Q: The target is an L-asparaginase N-terminal domain-containing protein from Wolinella succinogenes: MITVINTGGTFNKIYDKVKGELVIYPNCDVIEEVIAKSFYNNIDLRVTGLIYKDSLYMNDEDRAELLKKLELVQTRDVVVVHGTDTMDVSAEYIRTHAPHIAASKRIIFTGAMKPYTIEPAEATSNLTLAIGFLLYAEPKSGIYVAMNGVLGEAEKIVKDRTSGKFIFA

The starting minibinder is: HHHDPEYERARAERRRELRELAREVMRMMEGGEDAQYVIQRIRQHLRGDWDMDDLTFLMRLIHLVEELEASGDIEEFSRRVEELIRQ

The predicted pose of the binder on its target:
Amino acid sequence: MITVINTGGTFNKIYDKVKGELVIYPNCDVIEEVIAKSFYNNIDLRVTGLIYKDSLYMNDEDRAELLKKLELVQTRDVVVVHGTDTMDVSAEYIRTHAPHIAASKRIIFTGAMKPYTIEPAEATSNLTLAIGFLLYAEPKSGIYVAMNGVLGEAEKIVKDRTSGKFIFA
Amino acid sequence: HHHDPEYERARAERRRELRELAREVMRMMEGGEDAQYVIQRIRQHLRGDWDMDDLTFLMRLIHLVEELEASGDIEEFSRRVEELIRQ
């Protein structure tokens, strides 16, 4: 059993016709749409959400809430859908403030640089990569990142400031 | 959030390209082109290397074509496209 925790980010943006903006609604509708339309509901996932922000606007209180959610989740295996700009900050926060969670759970961060509702290929590929890793690669407990074909331990992967790409560092 | 001069020049060039596209779209709709054809033309640009502001511009332009298709109000459409270009 895998729990998907939705924190927001670009993956979850929807064009709001009234506002004329790309916005994150405080719900899991985008994740549920991926499950229905791209996986045809063939993967049984538990979905929950909190925060619902671009990661640039996340603060330490938000990251503490994520950590509390991780403590409450019953599953060993967790996908965290998260904005890409501070994904590393959230992964480091968990590793340093709750090493017992990193030692007992398999947590994989993913996201997208384009909204699923606009261009579904990236978002779907990243979520599938993250889920497939937990289901079939049998990784050790720890914190991981899966982004755009790059997968590994979170502390070994960075978003390069110049290119905007995720790379091993 | 990027402060690199080369990034800023590339961003300015992308915005010029988006404004040129919006003018082309306005001309196509004023000339009676099929709205769905024009929307598909705009959607092909979504695959480009755009930042979030650029994607917002493209989605706004698509929505204006959709509103024109529903209302038939070409004068309102052209006015709102001109407003979009000026931003």

A: All structures and binding outcomes here are computed predictions rather than measurements.

Q: How does predicted affinity change in the first trial, with the binder mutations H2S/M59Q?

A: It falls, so the starting design remains the template. S2 loses histidine's hydrogen bond to the backbone of target R161, and binder R47 loses a backbone bond to target K114. Q59 still rests against target Y15 and I118, though a polar amide may suit that patch less than methionine.

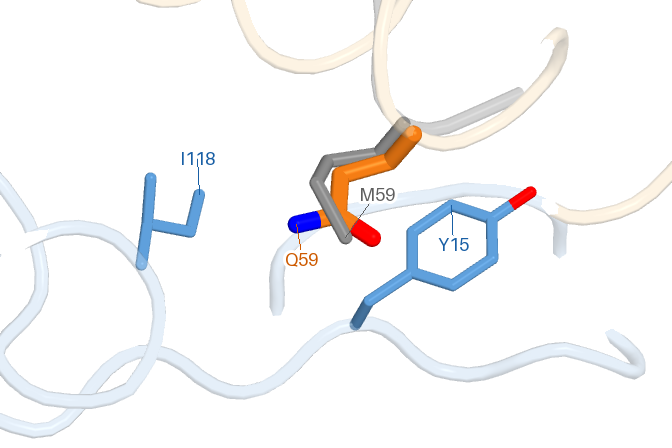
M59Q beside target Y15 and I118, with the old side chain gray, the new one orange and target residues blue. Dashes in these pictures mark polar contacts in a single prediction; only those that persist from model to model count as bonds in the text.

Q: Is T56R/H63Y harmful or helpful to the complex?

A: Very harmful, by prediction. In binder helix 3, T56 only grazes the target, whereas R56 forms a salt bridge with target E21. Y63 keeps histidine's contact with target K17 but loses target Y15. Either larger side chain could be responsible.

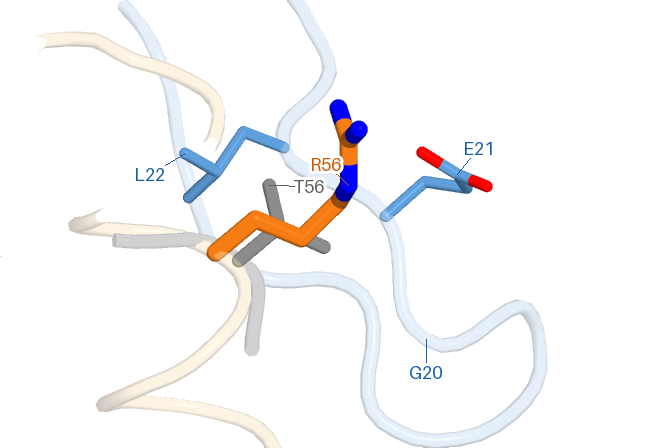
T56R with target G20, E21 and L22.

Q: Is predicted binding lower or higher after M52N/H63Q?

A: Higher, and this becomes the template. N52 trades methionine's packing against target L22 and P115 for a hydrogen bond to target K13. Q63 keeps both of histidine's packing partners and adds hydrogen bonds to target Y15 and the K17 backbone. These bonds plausibly help, but the binder also shifts, and neither mutation can be credited alone.

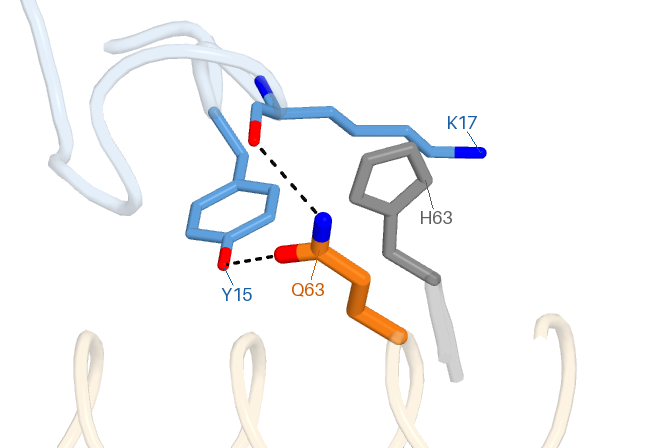
H63Q with target Y15 and K17.

Q: What does R43K/L55Y do to affinity?

A: Predicted affinity falls. In binder helix 2, K43 loses arginine's hydrogen bond to the backbone of target I118. Y55 keeps leucine's contacts with target L22 and P115, adding K114 and a bond to the M113 backbone. The lost arginine bond may outweigh those gains, or tyrosine may fit poorly.

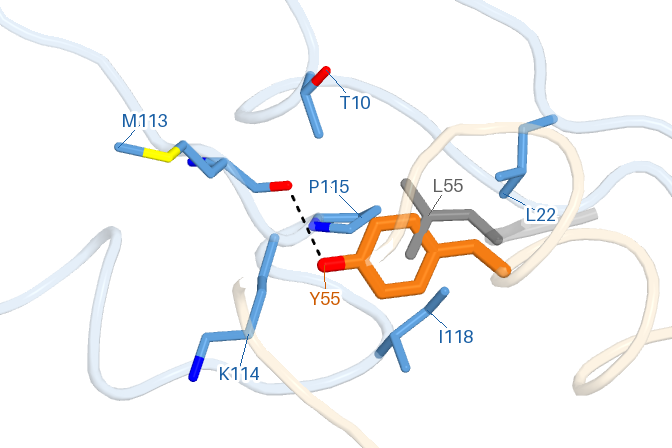
L55Y among target L22, M113, K114 and P115.

Q: Does E6A/N52D help or harm the complex?

A: Neither; the prediction is roughly neutral, and the template stays. A6 gives up contact with target T162. D52 turns the hydrogen bond with target K13 into a salt bridge, but lies near target D54, so attraction and repulsion may cancel.

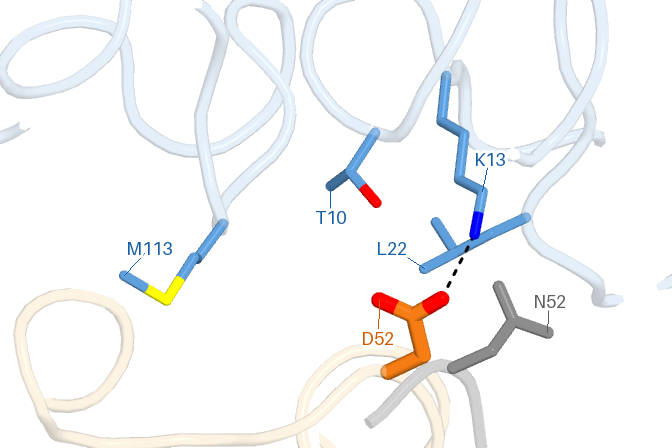
N52D with target T10, K13, L22 and M113.

Q: Is binding weaker or stronger after D49N/M59E?

A: Weaker, as modelled. Binder loop position 49 hardly meets the target either way. E59 still lies against target Y15 and I118, where a charge is probably less welcome than methionine. The binder also shifts, and its R43 loses the bond to target I118.

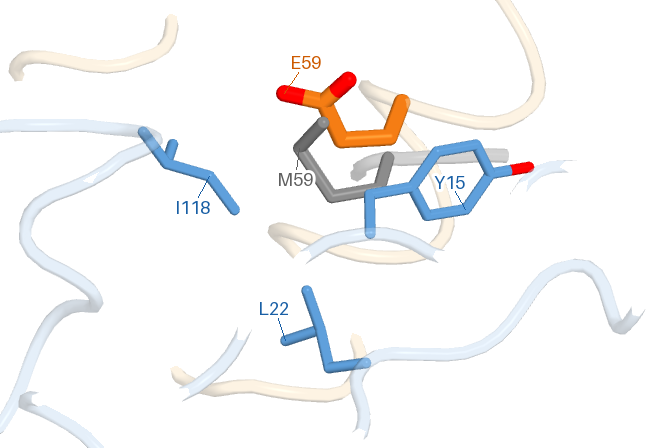
M59E with target Y15, L22 and I118.

Q: How does affinity respond to E20A/L64F?

A: Predicted affinity rises, and both mutations join the template. Neither position holds a lasting target contact before or after, so direct contacts don't explain the gain. Elsewhere, binder N52 picks up target T10 and L22, and binder G48 bonds to target K114, while binder R43 and L46 lose contacts.

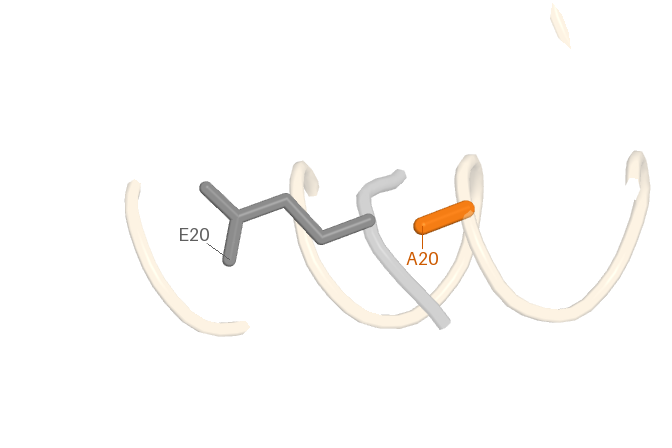
E20A, with no target residue near enough to draw.

Q: Is D49V/I74V harmful or helpful?

A: Helpful in the prediction, making this the new template. Unlike aspartate, V49 bonds to target K114 through its backbone, replacing the bond from binder G48. That suggests a change in loop shape. Position 74 stays off the interface, though it may contribute indirectly. Binder E6, Y7 and R43 also gain contacts with target T162, R161 and I118, respectively.

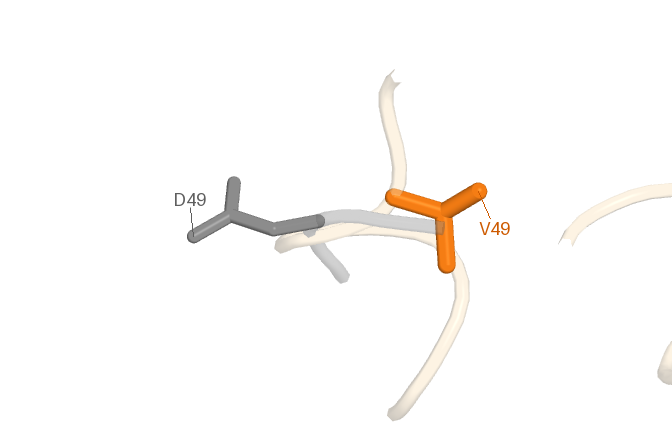
D49V, with no target residue close enough to show.

Q: Is binding lower or higher after E6A/R80K?

A: Neither; predicted binding is essentially the same, so the template is kept. A6 only brushes target T162, where glutamate packed, and position 80 makes no lasting contact either way. The E6 contact seems dispensable.

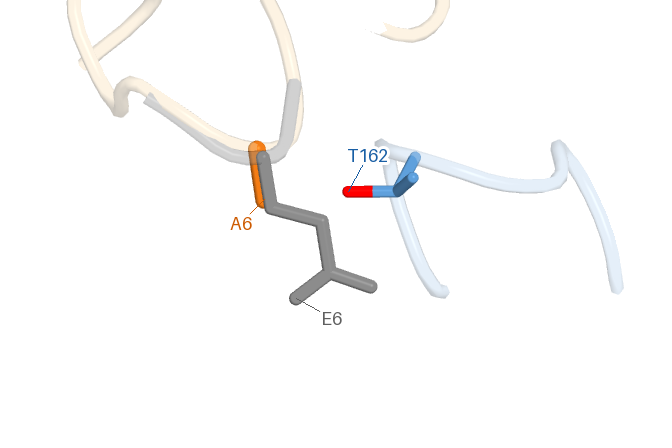
E6A beside target T162.

Q: What happens to affinity with N52D/Q63H?

A: Predicted affinity falls. D52 retains target T10 and L22 and forms a salt bridge with K13, again near the like charge of target D54. H63 keeps only packing against target K17, losing both hydrogen bonds and the packing against target Y15. Since N52D was tolerated alongside E6A earlier, Q63H is the likelier cause.

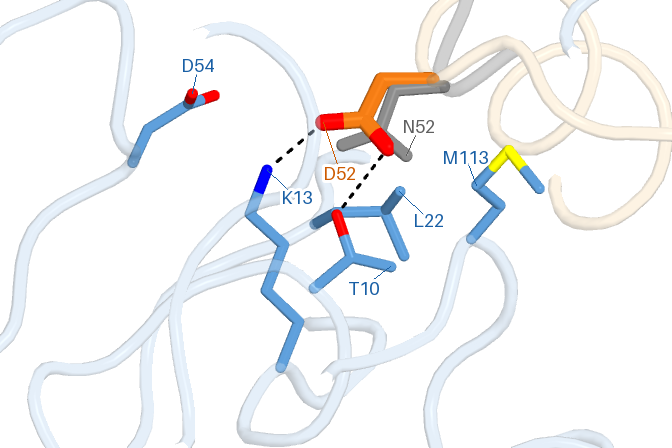
N52D with target T10, K13, L22 and D54.

Q: Does R11K/L55I harm or help the complex?

A: Neither; it is computed as roughly neutral and isn't carried forward. Position 11 has no stable target contact. I55 keeps target L22 and exchanges P115 and I118 for K114, suggesting that a similarly sized hydrophobic side chain can serve here.

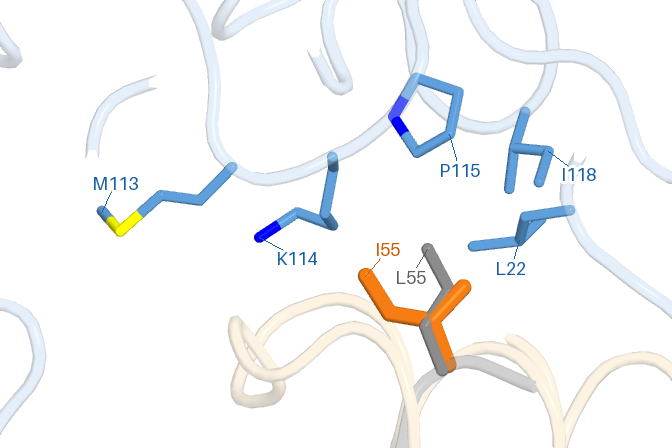
L55I among target L22, K114, P115 and I118.

Q: Does binding go down or up with E6A/R15M?

A: Neither; expected binding is about the same, and the template stands. Alanine again loosens the contact with target T162 at no apparent cost, while neither arginine nor methionine at binder position 15 engages the target.

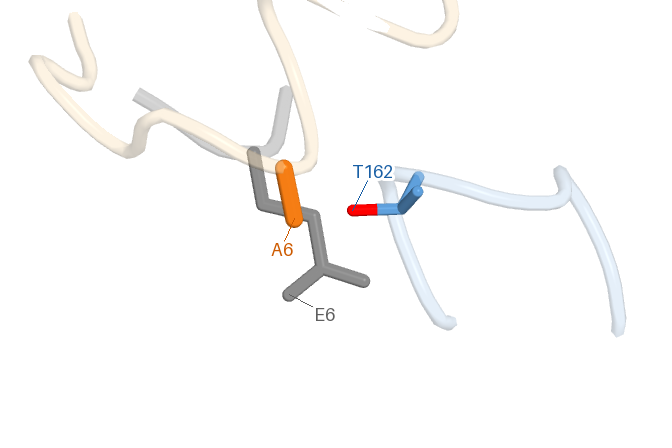
E6A next to target T162.

Q: How does E6R/L55S change affinity?

A: Predicted affinity falls. R6 scarcely reaches target T162. Small, polar S55 gives up leucine's packing against target L22, P115 and I118, and binder W50 loses target K159. Because position 6 tolerates alanine, the lost hydrophobic packing is the likelier explanation, though the charge reversal could matter.

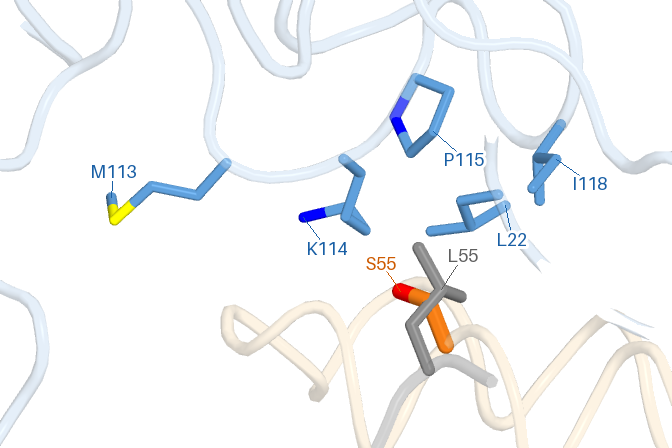
L55S among target L22, K114, P115 and I118.

Q: Is R43D/T56A helpful or harmful?

A: It is predicted to be very harmful. Short, acidic D43 cannot donate arginine's hydrogen bond to the backbone of target I118. Position 56 only skims the target before and after. That points toward R43D, although T56A isn't tested alone.

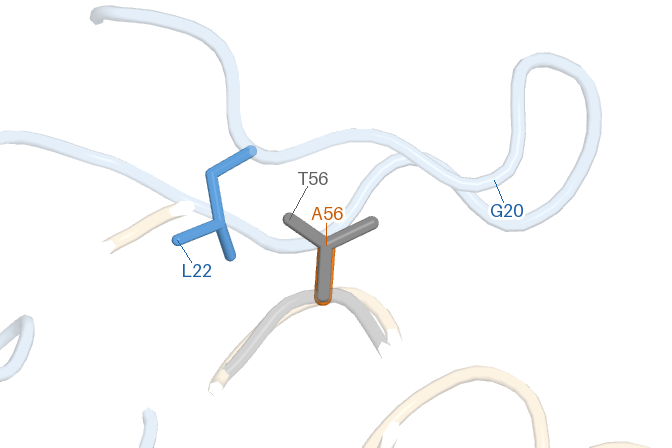
T56A with target G20 and L22.

Q: Is binding lower or higher after W50E/N52T?

A: Far lower, as modelled. In the binder loop, W50 nestles against target M113, K159, T162, S163 and G164 and bonds to the S163 backbone. Glutamate lacks that broad ring and makes only glancing contact. T52 loses asparagine's hydrogen bonds to target T10 and K13. Both losses probably matter.

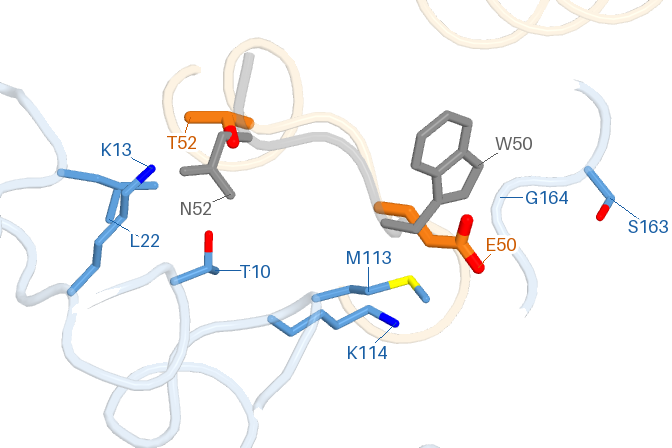
W50E/N52T with target T10, K13, M113, S163 and G164.

Q: Which design comes out best overall?

A: The template carrying E20A/D49V/M52N/H63Q/L64F/I74V. It has a confidently modelled interface and is predicted to bind far better than the start: HHHDPEYERARAERRRELRALAREVMRMMEGGEDAQYVIQRIRQHLRGVWDNDDLTFLMRLIQFVEELEASGDVEEFSRRVEELIRQ

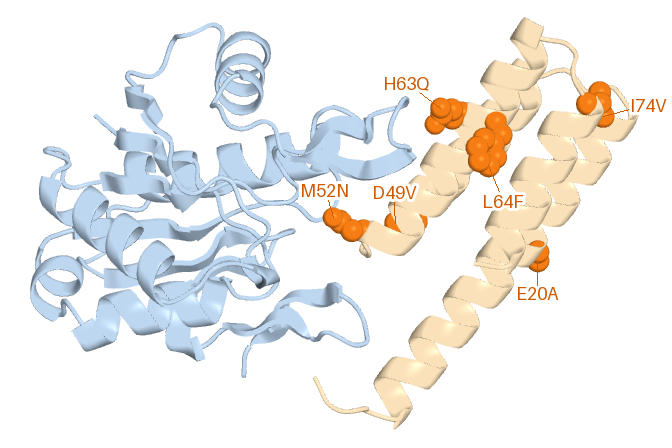
The final complex, with the target pale blue, the binder pale orange and side chains that differ from the start as orange spheres.

Q: What does this target want from a binder?

A: The predictions favor a large aromatic, W50, against target M113 and the K159 to G164 stretch, and a long hydrogen bond donor, R43, reaching the target's I118 backbone. Along helix 3 they favor amides, N52 for target T10 and K13 and Q63 for target Y15 and K17. Between these, hydrophobic L55 and M59 cover target Y15, L22, P115 and I118. Binder R60, E66 and the V49 backbone add polar links to target G20, K17 and K114, respectively.

Mutations come in pairs, so individual roles are inferred. Still, the predictions disfavor serine or tyrosine at 55, polar or acidic replacements at 59, aromatic rings at 63, and giving up R43 or W50.